The target is nicotinamide-nucleotide amidase from Actinomycetes.

Target sequence: MADAFELGERVGAAALGKGLRIAVAESLTSGVIASRLGAAAKSSDWFAGGVVAYAAEAKFRVLKVDPGPVANARCAVQMAKGCVQLLDVDLAVAVTGVGGPEPDEGHPPGTVYVAVSSAVGEVVDQHRFDGEPSEVVARATTAALEMLLAVAEKL

Starting minibinder sequence: MVKYKKGESALSFFLRLVEYAVEEGVDVRVPLEDGEAILEIYKYGDRFKVYLFAEDEEMAKEFAREVKEKYKNVEVNKTVLMKLPNR

Predicted starting complex, target first:
Amino acid sequence: MADAFELGERVGAAALGKGLRIAVAESLTSGVIASRLGAAAKSSDWFAGGVVAYAAEAKFRVLKVDPGPVANARCAVQMAKGCVQLLDVDLAVAVTGVGGPEPDEGHPPGTVYVAVSSAVGEVVDQHRFDGEPSEVVARATTAALEMLLAVAEKL
Amino acid sequence: MVKYKKGESALSFFLRLVEYAVEEGVDVRVPLEDGEAILEIYKYGDRFKVYLFAEDEEMAKEFAREVKEKYKNVEVNKTVLMKLPNR
């Protein structure tokens, strides 16, 4: 498993090679995904930035997520789609879930949904990560970057 | 509690989940193995919102058609997922 810095560099290389602009919509990861992408080489050429929609209301108001529960696949997909539209990019990755230590929305801690939206389609996965909240955030970051890279390479 | 029957299609299983959710007045969240489909059903007052995320476009279309035909209080949202290798 590549670390998040290496994955960020790979995403950037794919974006440059294919002429893609990329954004991110974060919740529990609190800007860590954006930090990894922003640190990558030539990020000003391909990385548009992102939204940290930590509170549910931020998801509804900024990313146009339908009001309701937020730790689910629907919310992750809507966050990604909303981010693409908001920032006018080719693809965006979104994460939402339960970082812990307490369960939420009927999910155990470590339940994380990751989605990518692009002009050619959407993908979404559900994960169950073990560990403390910081470990969940780190694993969610890696999973998001891996999915983002996989979609970028396929475009 | 609705469980997969031996040999049952994804379509049949998802339709039974919608029936269960509507009859019992409950939310449902079910991922399929390999990430090929996710079904989420949420109750909002006397109505339900159903979200199907599936790689199989033909199944997703038929699911949406059958649910809309059978239930007037259900909104169906389908998203055909792109396939990724080694997910």

All structures and outcomes here are computed rather than measured, so every effect on binding is a prediction.

Next to the starting design, the variant with L to V at position 81 and R to V at position 87 is predicted to bind worse. In the binder's terminal loop, L81 lies against the target's E122, V123 and V124, while R87 forms a salt bridge with its D125. Valine shortens the first side chain and removes the charge of the second. Either change could matter, but the variant cannot be placed reliably on the target, and the starting design remains the running best.

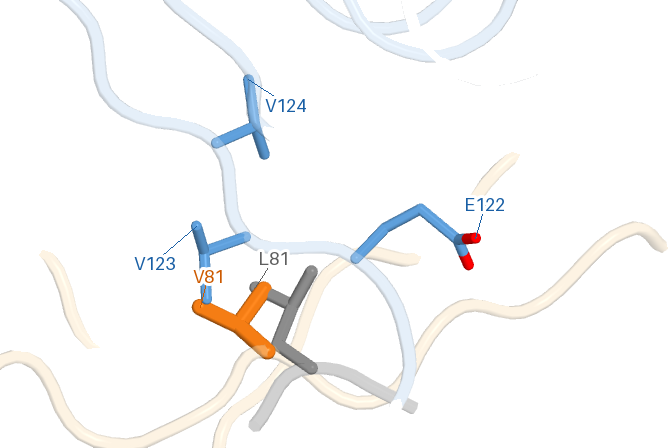
L to V at position 81, with the old side chain gray, the new one orange and target residues E122, V123 and V124 blue. Only one of the repeated predictions is pictured each time, with dashes for its possible hydrogen bonds; the description keeps to bonds found in a majority of the models.

The predicted affinity conferred by E to D at position 40 trails that of the running best. From the binder's second strand, E40 touches the target's N72 and A73 and hydrogen bonds to the backbone of A73 and R74. Aspartate keeps the charge but is a methylene shorter, so reach probably matters, although there is no dependable model of the new complex.

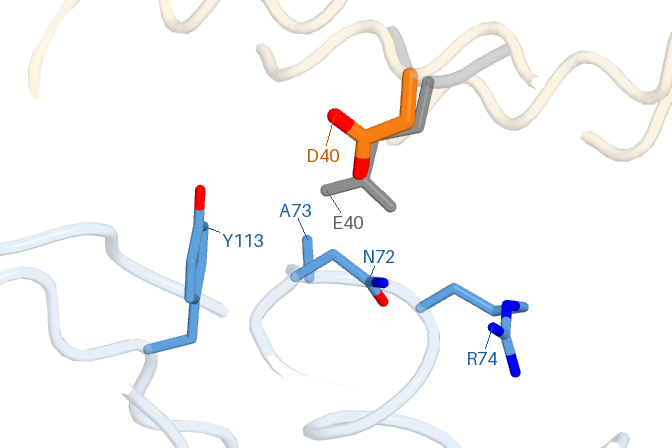
E to D at position 40, with target residues N72, A73, R74 and Y113.

Swapping in F to W at position 53 and R to K at position 87 is expected to leave a far weaker binder. F53, on the binder's third strand, nestles among the target's helical A73, R74 and V77 and its strand residue V124. Tryptophan may be too large for this site, and lysine may replace arginine imperfectly at the target's D125. No clear binding mode emerges.

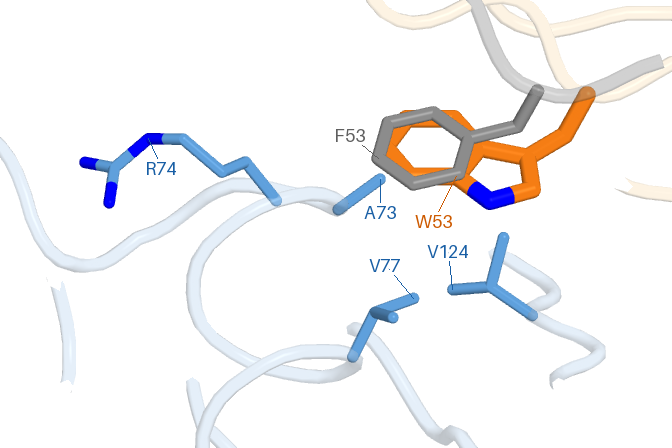
F to W at position 53, with target residues A73, R74, V77 and V124.

For R to E at position 29 with M to I at position 82, the prediction is this: the variant binds better. On the binder's first strand, E29 keeps a hydrogen bond to the target's H107 but gives up arginine's packing there and its bond to the E105 backbone. In the binder's loop, I82 retains the backbone pairing with the target's E122 and contact with V120, G121 and V151, while releasing V123 and K154. A stiffer side chain may cost less to order, but the credit cannot be divided. Both mutations are carried forward.

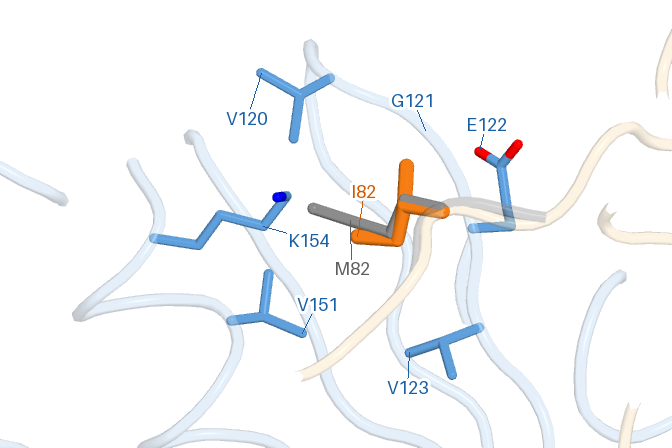
M to I at position 82, with target residues V120, G121, E122, V123, V151 and K154.

Here the binder carries K to N at position 49 and L to W at position 84, and it underperforms the running best in modelled binding. On the third strand, position 49 loses a glancing contact with the target's D66. In the loop, W84 keeps leucine's contacts with the target's V123, A150 and V151 and adds M147. Touching more hydrophobic residues evidently does not guarantee a gain, and the pair is dropped.

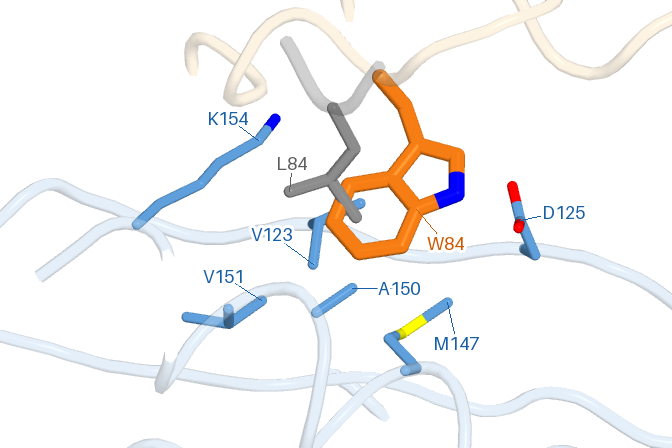
L to W at position 84, with target residues including V123, M147, A150 and V151.

Carrying F to N at position 53 and R to K at position 87, the binder forms a predicted interaction far weaker than that of the running best. Its placement becomes uncertain. Small, polar asparagine would cover the target's V77 and V124 poorly, and lysine may not reproduce the bonds from R87 to the target's V124 backbone and D125. Both replacements of F53 come with this lysine, so their own cost is unresolved.

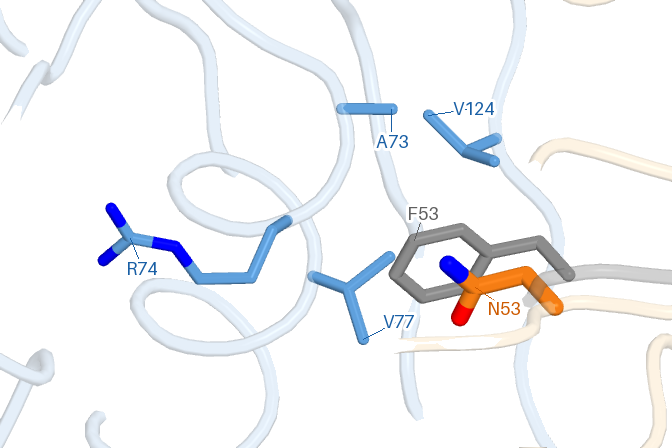
F to N at position 53, with target residues A73, R74, V77 and V124.

Next to the running best, the variant with Y to N at position 42 and Y to W at position 51 is predicted to bind far worse. The binder's second-strand Y42 rests on the target's P69 and N72 and hydrogen bonds to the latter. Its third-strand Y51 lies against the target's R74 and bonds to D66. Removing one ring and enlarging the other plausibly spoils this fit, though the new contacts cannot be determined.

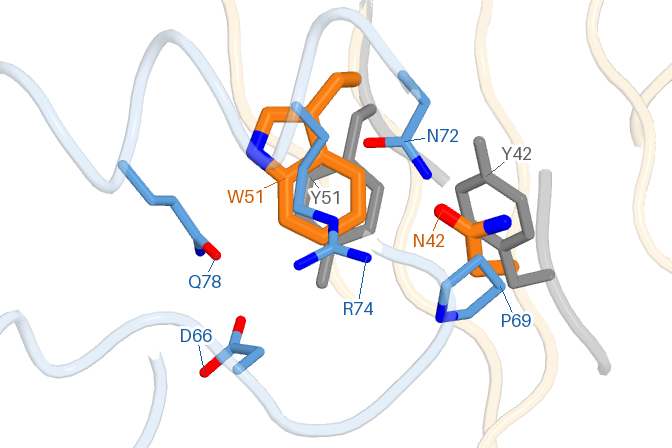
Y to N at position 42 and Y to W at position 51, with target residues D66, P69, N72, R74 and Q78.

The computed affinity conferred by I to K at position 82 and R to M at position 87 falls far below that of the running best. The binder shifts, and K82 pairs with the target's backbone at V124 instead of E122. Binder L84 leaves the target's V123 and V151, while M87 loses arginine's bonds and only grazes the target's E146. A new salt bridge from binder K49 to target D66 does not compensate. Placing a charge at a hydrophobic site while removing a polar anchor probably unseats the loop.

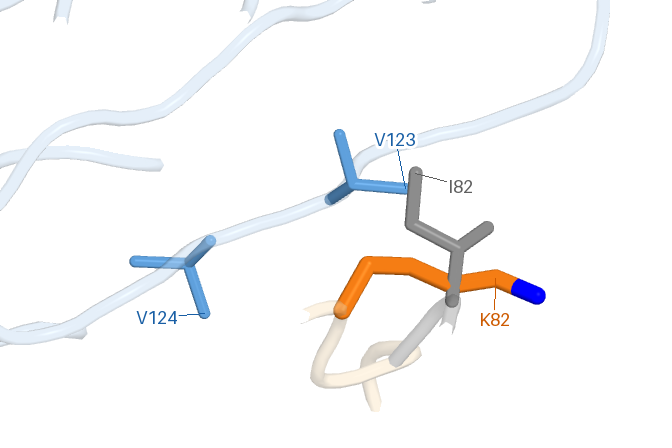
I to K at position 82, with the old binder laid onto the new pose beside target residues V123 and V124.

With E to S at position 36 and Y to F at position 42, the predicted result is better binding. Loop position 36 has no lasting target contact in either form. F42 still rests on the target's P69 and N72 without the hydrogen bond, which suggests that the ring matters more than the hydroxyl. Elsewhere, binder E29 gains packing and a hydrogen bond with target Y113, and binder T79 leaves target E122. Both mutations join the running best.

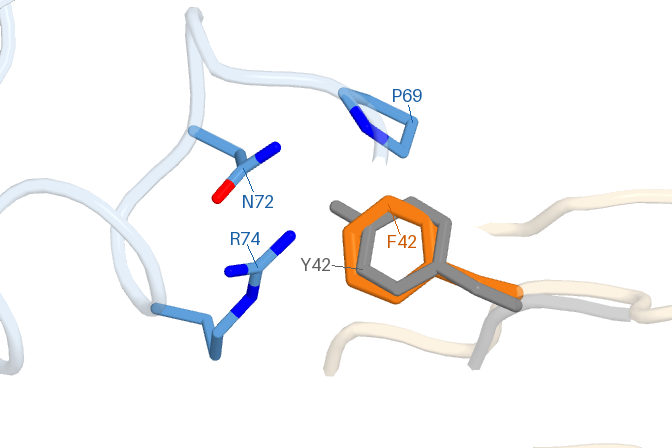
Y to F at position 42, with target residues P69, N72 and R74.

The binder bearing F to D at position 42 and R to Q at position 87 greatly underperforms the running best in predicted binding. D42 trades ring packing for a salt bridge with the target's R74, and Q87 merely brushes its D125. Binder E40 also pairs with R74 but loses its hold on target A73, and binder F53 parts from target V124. The new ion pairs appear to be poor substitutes for the original fit.

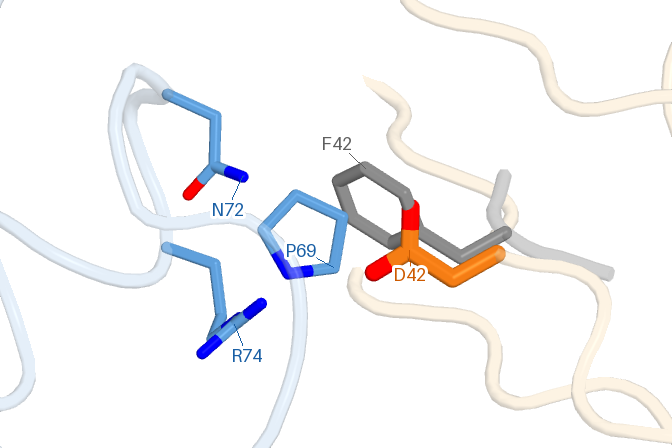
F to D at position 42, with target residues P69, N72 and R74.

Carrying Y to R at position 4, the binder forms a modelled interaction that roughly matches that of the running best. Neither residue at this loop position engages the target steadily, which fits the outcome, although binder I82 loses a contact with target K154. The mutation is not retained.

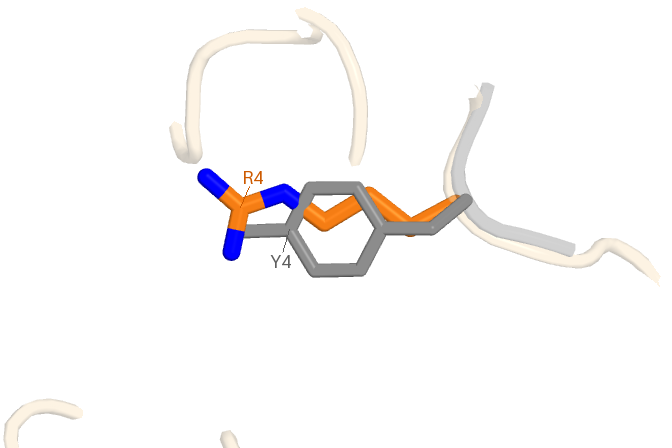
Y to R at position 4, with no target residue close enough to be drawn.

Next to the running best, the variant with E to Q at position 40 and Y to G at position 44 is expected to bind far worse. Q40 preserves glutamate's contacts with the target's N72, A73 and R74, whereas G44 loses tyrosine's hydrogen bond to the target's P67 backbone. Glycine may also loosen the binder's second strand, and the lost negative charge near R74 could matter despite the unchanged contacts.

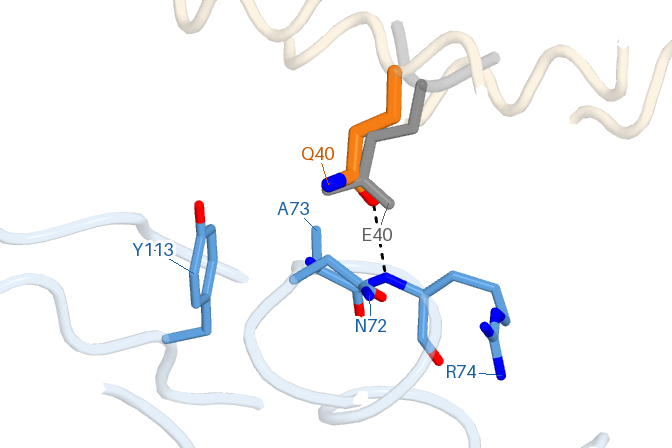
E to Q at position 40, with target residues N72, A73, R74 and Y113.

The predicted affinity conferred by L to A at position 17 exceeds that of the running best. This residue belongs to the binder's first helix and makes no persistent target contact before or after. At the interface, binder E29 exchanges its hydrogen bond to the target's H107 for one to Q126. A smaller side chain might let the binder's fold settle differently, but the contacts do not establish a cause. The mutation is carried forward.

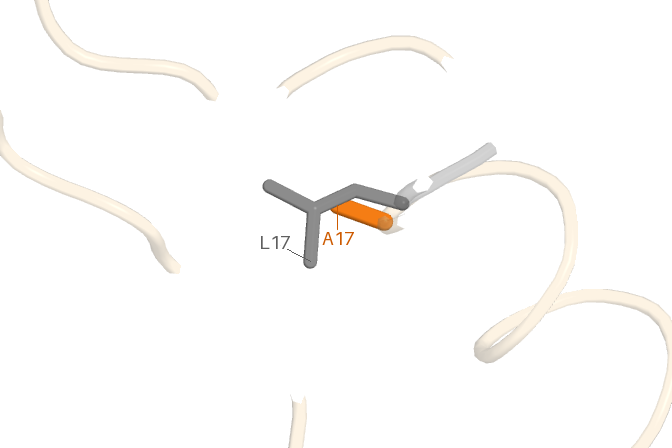
L to A at position 17, with no target residue near enough to show.

Swapping in F to Y at position 42 and I to L at position 82 is predicted to leave a far weaker binder. Y42 regains the hydrogen bond to the target's N72. L82 keeps its backbone pairing but leans on the target's E122 in place of V151, and binder E29 stops packing against target Y113. These modest changes hardly explain so large a loss.

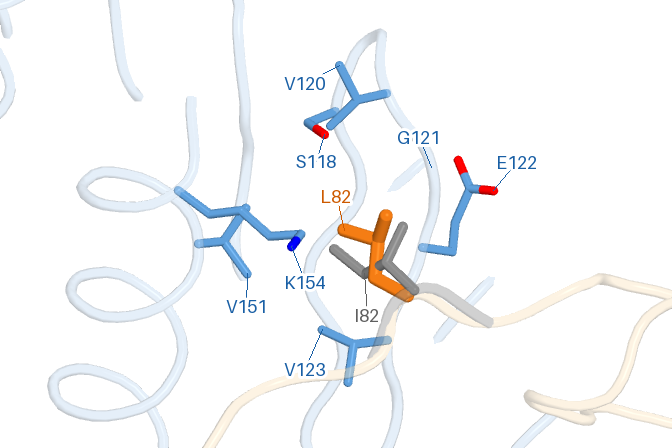
I to L at position 82, with target residues including V120, G121, E122 and V151.

For P to Q at position 31, the prediction is that binding stays about the same. On the binder's first strand, glutamine turns a faint contact with the target's Q126 into a hydrogen bond. Binder Y51 also picks up a bond to target D66, and binder L81 a contact with target E122. The cost of taking polar groups out of water may offset these gains, and proline stays.

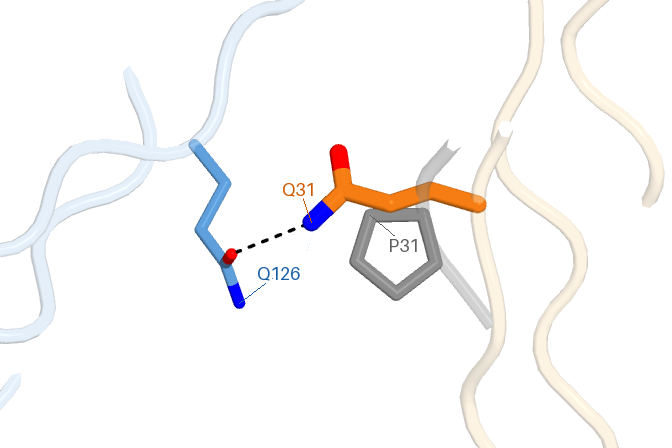
P to Q at position 31, with target residue Q126.

Here the binder carries I to L at position 82 alone, and it roughly matches the running best in computed binding. L82 touches the target's V120 and E122 and keeps the backbone pairing, but loses G121 and V151, while binder Y51 gains a bond to target D66. Since leucine is tolerated, the earlier large loss probably arises from tyrosine at position 42 or from the combination. The running best keeps isoleucine.

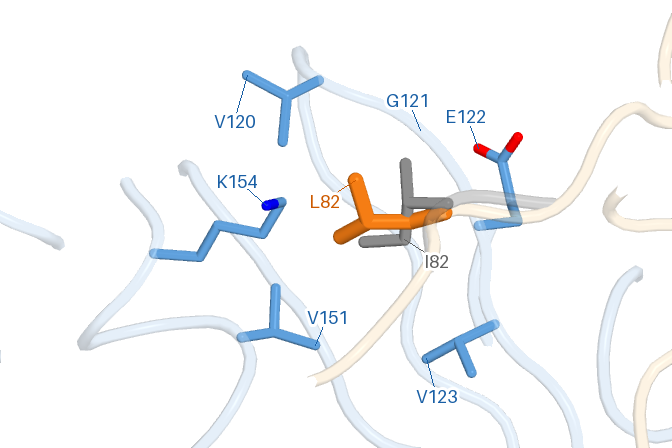
I to L at position 82, with target residues V120, G121, E122, V123, V151 and K154.

Carrying V to I at position 80, the binder forms a predicted interaction about as strong as that of the running best. Either side chain on this fourth strand only skims the target's E122, so the added carbon seems to find nothing useful to cover. Valine remains.

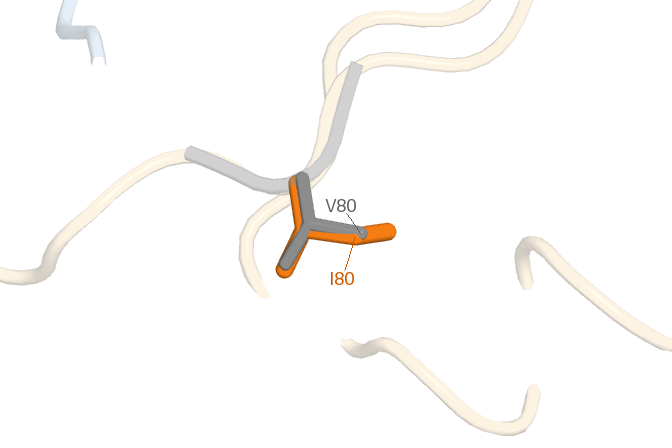
V to I at position 80, with no target residue close enough to appear.

The best design overall combines L to A at position 17, R to E at position 29, E to S at position 36, Y to F at position 42 and M to I at position 82. It is predicted to bind far better than the starting design, through a confidently modelled interface.

Final sequence: MVKYKKGESALSFFLRAVEYAVEEGVDVEVPLEDGSAILEIFKYGDRFKVYLFAEDEEMAKEFAREVKEKYKNVEVNKTVLIKLPNR

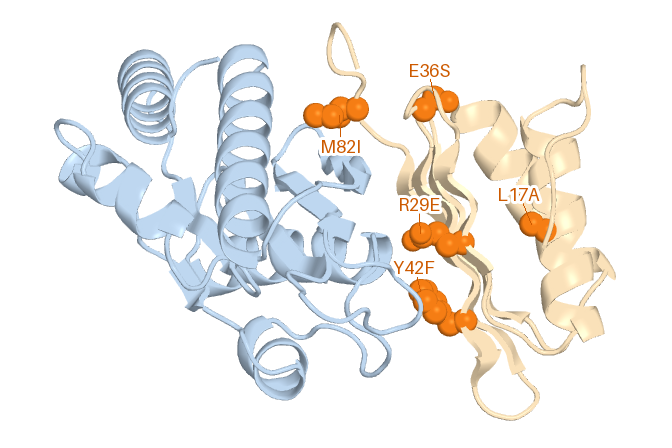
The final complex, with the target pale blue, the binder pale orange and the side chains that differ from the start as orange spheres.

Against this target, the predictions favor a binder sheet that covers the target's P69, N72 and the helix bearing A73, R74 and V77. The binder supplies an aliphatic side chain at position 38 and rings at 42, 51 and 53, with phenylalanine apparently preferable to tyrosine at 42. Position 40 favors the reach of glutamate for bonding to the target's backbone. Glutamate at 29, adopted as part of a pair, engages the target's Y113 and Q126.

Along the target's V120 to D125 segment and the adjacent helix, the predictions favor aliphatic residues at binder positions 81, 82 and 84, with isoleucine or leucine at 82 pairing its backbone with target E122. Arginine at 87 appears worth keeping for target D125, although it is never changed alone. Away from the interface, alanine is favored over leucine at 17.

The predictions argue against shortening binder position 40. With the caution due to paired mutations, they also discourage small polar residues at 42 or 53, tryptophan at 51, 53 or 84, glycine at 44, valine at 81 and lysine at 82. Overall, they favor preserving close nonpolar packing and bonds to the target's backbone over adding salt bridges or side-chain hydrogen bonds.